# Fitting a nanobody to an EFTu/EF1A C-terminal domain

A site made largely of loops poses a mixed chemical problem: a binder has to cover nonpolar side chains without stranding the backbone groups and charges among them. Here the target was a translation elongation factor EFTu/EF1A C-terminal domain-containing protein from Chryseobacterium, and the binder was a 122-residue nanobody.

Target sequence: MEKHLLHFKAQINYFSTERGGLITPVSTGYRSEIKFPFELNSYIAIQNFADTDLIFPGDLASVNITLMNAEPFLEKLYKGMDFQLSDNSGIIADGIVTEVYKG

Starting nanobody: EVQLVESGGGLVQPGRSLTLSCAASGFISDSDVLGWYRQAPGKQRELVALIIFGRWMYADSVKGRFTISRDNAKNSIYLQMNSLRPEDTALYYCAKFLEDDNGRFDEDAAYWGQGTQVTVSS

A model of the two together, with the target as the first chain:
Amino acid sequence: MEKHLLHFKAQINYFSTERGGLITPVSTGYRSEIKFPFELNSYIAIQNFADTDLIFPGDLASVNITLMNAEPFLEKLYKGMDFQLSDNSGIIADGIVTEVYKG
Amino acid sequence: EVQLVESGGGLVQPGRSLTLSCAASGFISDSDVLGWYRQAPGKQRELVALIIFGRWMYADSVKGRFTISRDNAKNSIYLQMNSLRPEDTALYYCAKFLEDDNGRFDEDAAYWGQGTQVTVSS
Repeated sequence: MEKHLLHFKAQINYFSTERGGLITPVSTGYRSEIKFPFELNSYIAIQNFADTDLIFPGDLASVNITLMNAEPFLEKLYKGMDFQLSDNSGIIADGIVTEVYKG
Repeated sequence: EVQLVESGGGLVQPGRSLTLSCAASGFISDSDVLGWYRQAPGKQRELVALIIFGRWMYADSVKGRFTISRDNAKNSIYLQMNSLRPEDTALYYCAKFLEDDNGRFDEDAAYWGQGTQVTVSS
């Protein structure tokens, strides 16, 4: 049941503050922009942290992702796909898809 | 509503230590994001330290010298400042951060104390 609410799982490297990444921790459910290589559209990624309530700058984590308003794009997802997360201050993380969930 | 009152500031010589205290009116819990900011004259307010769920985060400029701690029985947090330097001179604020709609804890936290002045003078 919960797998049908999630689109994919990823390993995400949240950049440290000194690398221009997050300045403060973020809570599970964190929403940021996501950009995939060669995809013109960006989306909003809801980040559900599997093993913690918080991610700190510099953390490496396994994260479940829900993409907002991305239905036409979902069939393009594949294991090993790279992406970047960003907010108003710039790119704050990079990641790689580790599992694509079936809808 | 939470009120935060800082104390323990003062004038100290370089290399000395000082402990700042922040007493909260109203309940604080381990799930609250609490911390210390400072603002030197003519500079932007900067994060010094955060504490939540037994995790800590420090600004690079204070790592190894400053320690944040929490005493839930006294509804308080503390900042132990060792090996003080003139560049640590600032007004120090205690803060309780609020989570926004996107899961962020912005530096524009909802509850701030009035601040306590720390002056490190050679």

Every structure and binding effect described here was computed, not measured. Numbering runs sequentially along each chain and follows no antibody scheme. Each variant was built on and compared with the baseline, the best design up to that point.

## 1. I52->W

The I52->W variant was predicted to bind more loosely than the starting baseline. In CDR2, isoleucine had rested against target L54 and F56, but the tryptophan variant could not be placed reliably. The larger ring may have fitted poorly among the binder side chains then surrounding it.

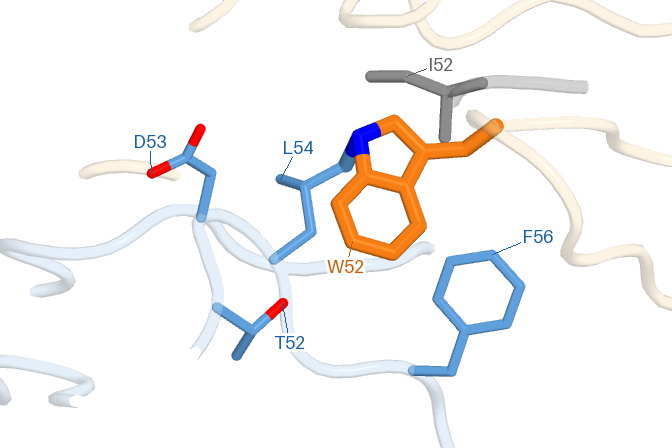
I52->W near target T52, D53, L54 and F56, with the old side chain gray, the new one orange and target residues blue. These views use one predicted model apiece and draw its polar contacts as dashes; the text goes by what most predictions agree on, which may be fewer bonds.

## 2. E99->I

Under E99->I, predicted affinity went down. This CDR3 glutamate had formed a hydrogen bond with target S27, and the variant gave no dependable binding geometry. Isoleucine's side chain cannot make that bond and perhaps offered too little in exchange.

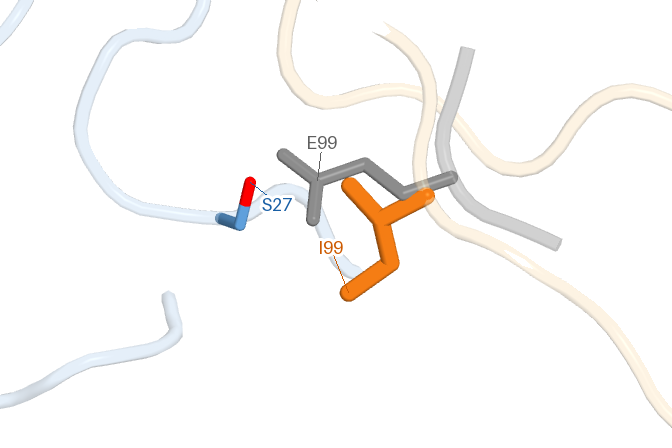
E99->I beside target S27.

## 3. N102->S/G103->M

N102->S/G103->M rendered the nanobody a far less potent binder in the prediction. In CDR3, N102 had lain against target R31 and bonded to it backbone to backbone, while G103 paired with the backbone of target S27. The new arrangement was uncertain. Replacing glycine may have distorted the loop, although the effects of the two mutations could not be separated.

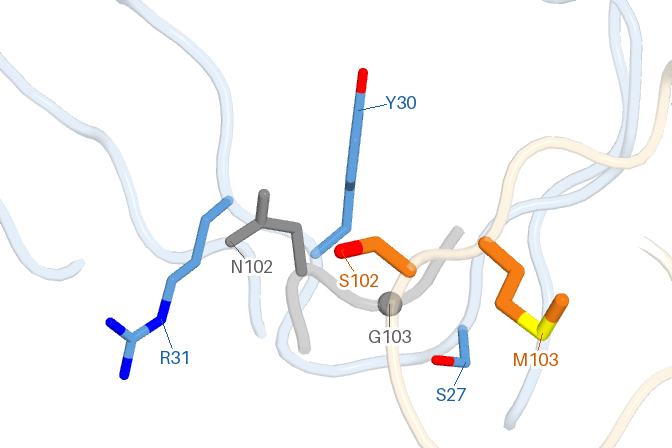
N102->S/G103->M laid onto the earlier design's pose, with target S27, Y30 and R31.

## 4. V33->L

With V33->L, the binder was expected to hold the target more firmly, and this became the baseline. Valine in CDR1 had made no consistent contact, whereas leucine reached target P25. Its extra carbon plausibly closed a gap over the nonpolar proline ring. Binder L50 meanwhile lost contact with P25, and binder F105 with target S27.

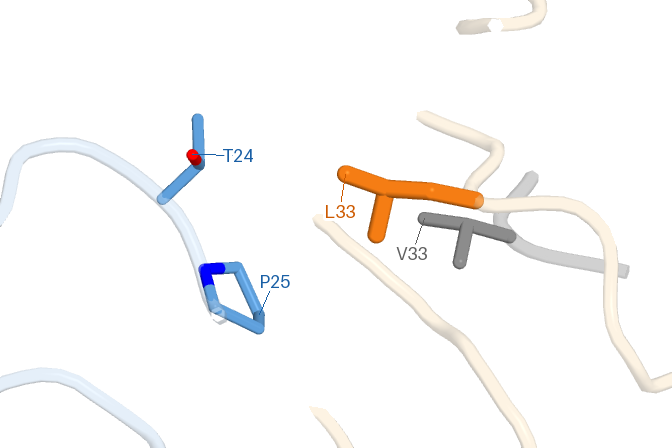
V33->L beside target T24 and P25.

## 5. F53->M/E99->H

F53->M/E99->H seemed unfavorable to modelled binding. In CDR2, methionine kept phenylalanine's contact with target L54 and added target D53, while histidine preserved the hydrogen bond to target S27. Binder L33 gained target T24, but binder F105 lost target P25. These exchanges did not clearly explain the decline or identify the mutation responsible.

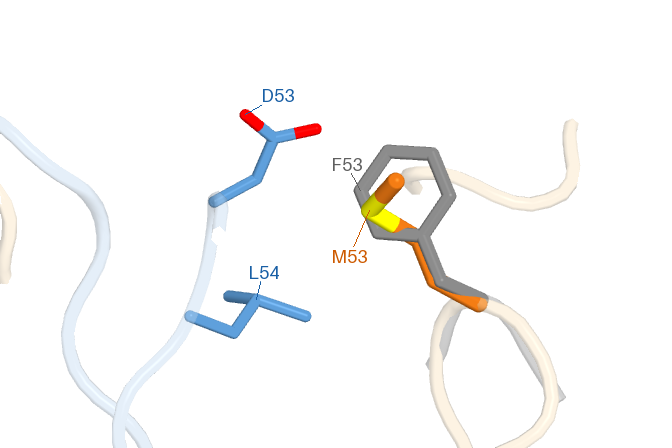
The F53->M mutation with target D53 and L54.

## 6. L33->I

Following L33->I, the complex was predicted to be far less stable. Leucine had covered target P25, and its isomer yielded no trustworthy placement. Isoleucine, like valine, branches next to the backbone, suggesting that leucine's more distant branch mattered more than hydrophobicity alone.

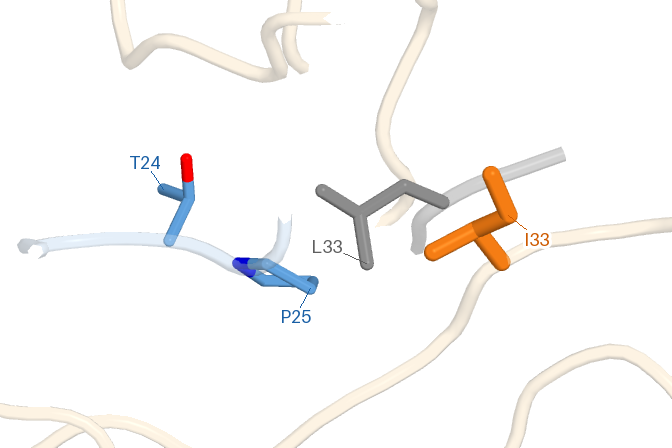
L33->I beside target T24 and P25.

## 7. R55->V

The R55->V variant was computed to bind far more loosely than the baseline. This CDR2 arginine had leaned on target F56 and formed a salt bridge with target D59. The variant's contacts were unresolved, but valine has neither the reach nor the charge for that double role, a likely reason for the loss.

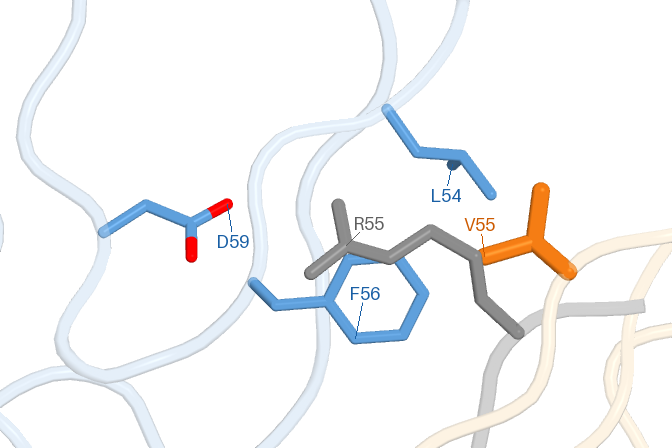
R55->V with target L54, F56 and D59.

## 8. N102->S/F105->N

Under N102->S/F105->N, predicted affinity fell sharply. Binder N102 had engaged target R31, and F105 in CDR3 had covered target P25 and L54. No convincing complex emerged. Trading an aromatic ring for a small amide could have cost nonpolar packing, though the serine may also have contributed.

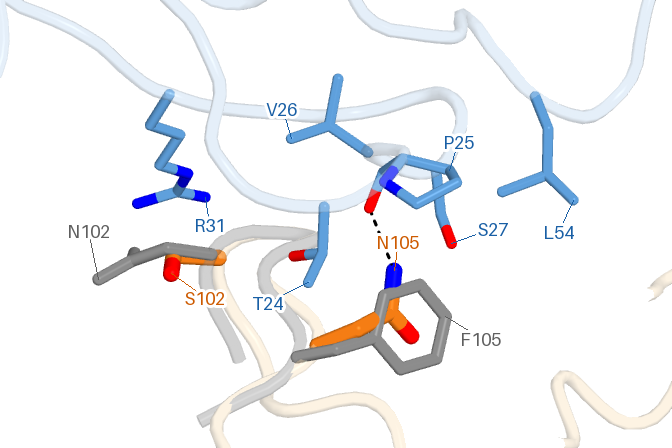
N102->S/F105->N with target T24, P25, V26, S27, R31 and L54.

## 9. F105->S

F105->S made the nanobody a much less potent binder in the model. The ring that had met target P25 and L54 was gone, and the binding orientation became uncertain. Because binder N102 was untouched, a small polar residue at 105 was enough for a large decline, probably through lost hydrophobic bulk.

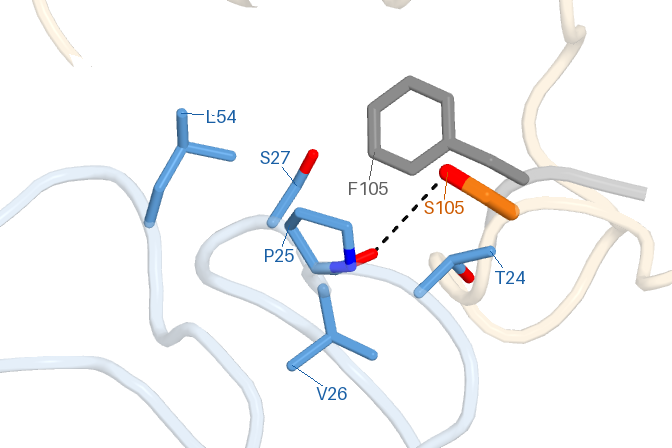
F105->S with target T24, P25, V26, S27 and L54.

## 10. R55->Y

With R55->Y, the binder was predicted to hold the target far less firmly. Arginine's contacts with target F56 and D59 gave way to an unreliable fit. Since bulky tyrosine, like small valine, fared poorly, the missing positive charge opposite D59 was the simplest shared explanation.

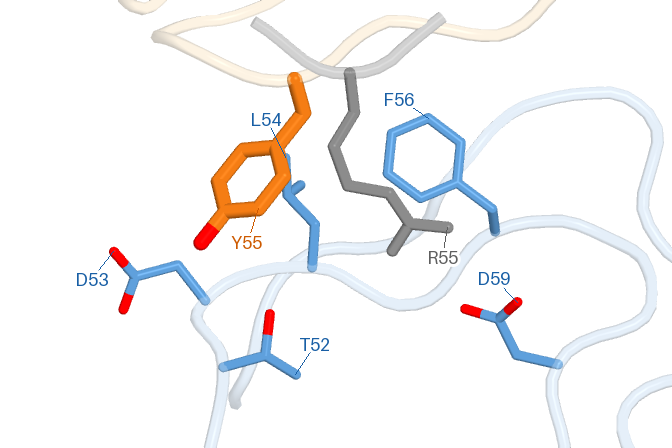
R55->Y with target T52, D53, L54, F56 and D59.

## 11. W56->T

W56->T appeared inconsequential for predicted binding and was not carried forward. Tryptophan and threonine at this CDR2 position each only grazed target F56, so there was presumably little interaction to lose.

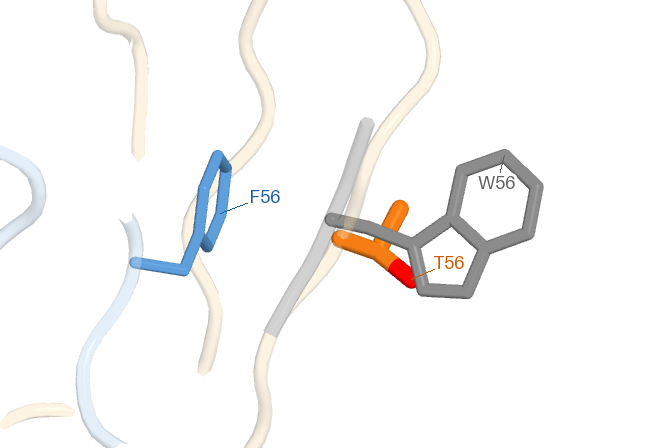
W56->T beside target F56.

## 12. G103->D

Following G103->D, the modelled complex was much less stable. Glycine had shared a backbone hydrogen bond with target S27, and the aspartate variant could not be positioned with confidence. A charged side chain may have been hard to accommodate where the backbones approached so closely.

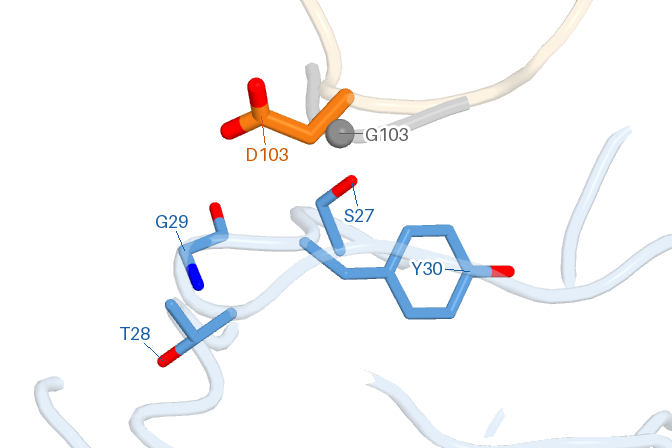
G103->D with target S27, T28, G29 and Y30.

## 13. R104->G

The R104->G variant was expected to be a looser binder than the baseline. This CDR3 arginine had lain against target Y30, hydrogen-bonded to it and formed a salt bridge with target D87. Glycine merely brushed target V26 and Y30. A new contact between binder L33 and target T24 apparently did not compensate.

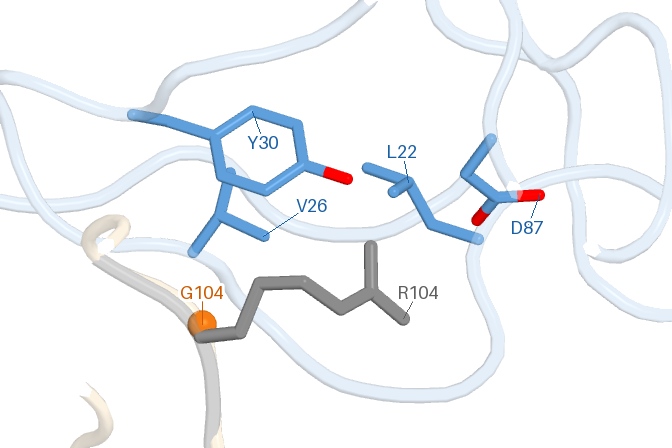
R104->G with target L22, V26, Y30 and D87.

## 14. G103->A/F105->Y

Under G103->A/F105->Y, computed affinity dropped. Alanine retained the backbone bond to target S27 and added packing against target S27 and Y30. Tyrosine made a backbone hydrogen bond with target T24 but lacked phenylalanine's contacts with target P25 and L54. That loss may have outweighed the gains, although neither mutation was tested alone.

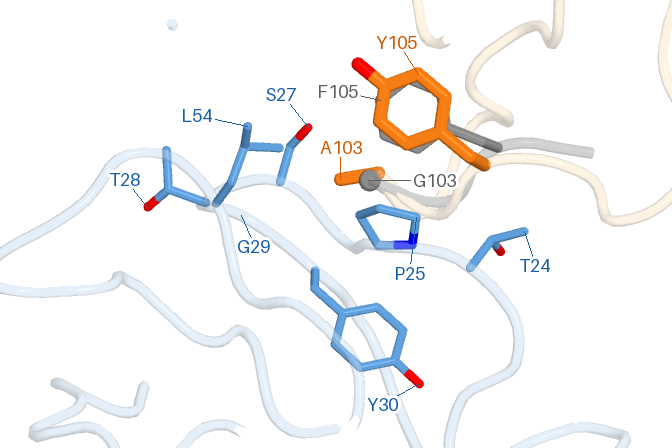
G103->A/F105->Y with target T24, P25, S27, T28, G29, Y30 and L54.

## 15. F97->L

F97->L rendered the nanobody a more potent binder in the prediction and joined the baseline. Phenylalanine at this CDR3 position had no persistent target contact, and leucine only skimmed target T24, while binder R104 lost its salt bridge to target D87. The contacts did not explain the improvement.

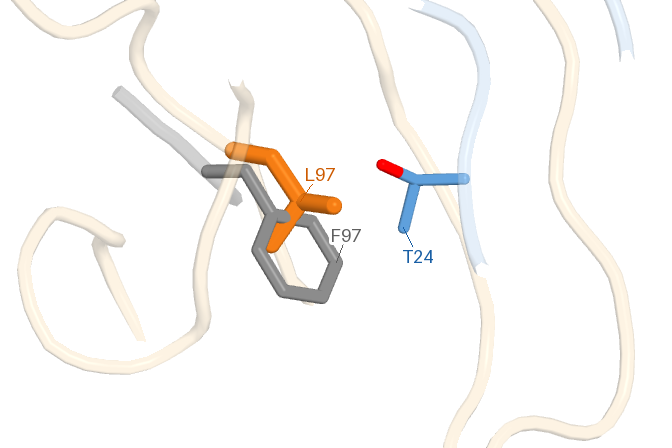
F97->L beside target T24.

## 16. I52->W/E99->F

With I52->W/E99->F, the binder was predicted to hold the target more firmly, and both mutations were kept. Tryptophan maintained contact with target L54 and F56. Phenylalanine exchanged the hydrogen bond to target S27 for packing across target P25, V26, S27 and L54.

Other contacts shifted too. Binder L33 gained target L54, binder L50 moved from target T24 to P25, and binder R104 bonded to the backbone of target R31. Binder F53 released target L54, and binder F105 released target P25.

I52->W alone had lowered predicted affinity in the starting design, so its effect may have depended on its neighbors. A broad ring at 99 could also have repaid the lost hydrogen bond where isoleucine had not. Neither mutation was isolated in this baseline, so the credit belonged to the pair.

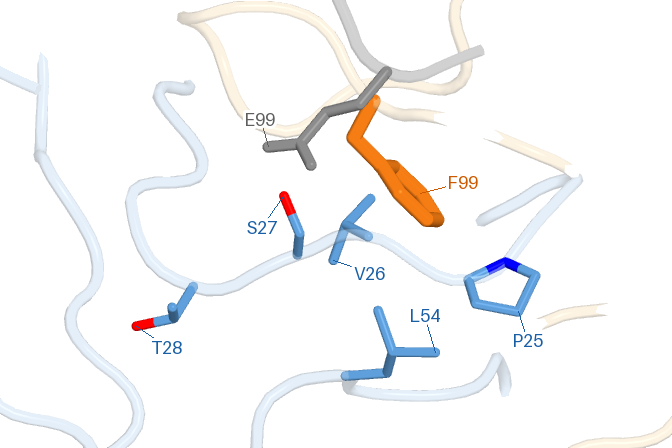
The E99->F mutation with target P25, V26, S27, T28 and L54.

## What this target wants from a binder

The best design overall carried V33->L/I52->W/F97->L/E99->F. It was predicted to bind far better than the start, with a confidently modelled interface.

Final nanobody: EVQLVESGGGLVQPGRSLTLSCAASGFISDSDLLGWYRQAPGKQRELVALIWFGRWMYADSVKGRFTISRDNAKNSIYLQMNSLRPEDTALYYCAKLLFDDNGRFDEDAAYWGQGTQVTVSS

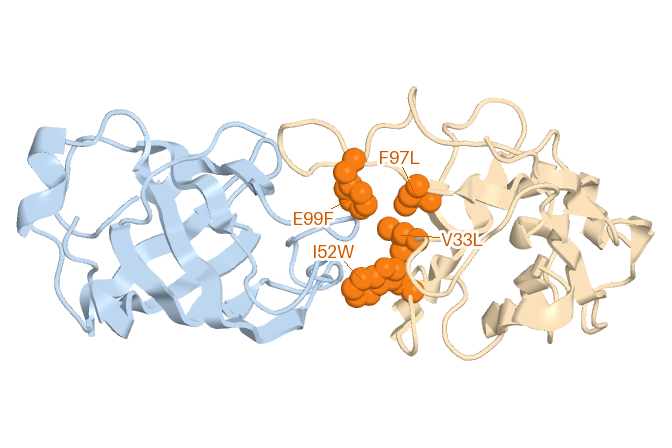
The final complex, with the target pale blue, the binder pale orange and side chains that differ from the start as orange spheres.

The predictions favored well-shaped nonpolar cover over target P25, L54 and F56. On the binder, that meant leucine at 33 and the aromatic pair W52 and F99, supported by L50 and M57. They also favored phenylalanine at 105, which ended against target T24, and leucine at 97, for reasons that remained unclear.

Around that patch, they favored arginine at binder 55, facing target D59, and at 104, facing target Y30 and D87, where the salt bridge was present again in the final model. Binder N102 and G103 supplied backbone pairing with target R31 and S27. Near target E18, framework K63 formed a salt bridge and framework D60 presented a like charge, but neither was varied.

The predictions argued against branching next to the backbone at binder 33, losing arginine at 55 or 104, replacing glycine at 103 (most clearly with aspartate), and putting a small polar side chain at 105.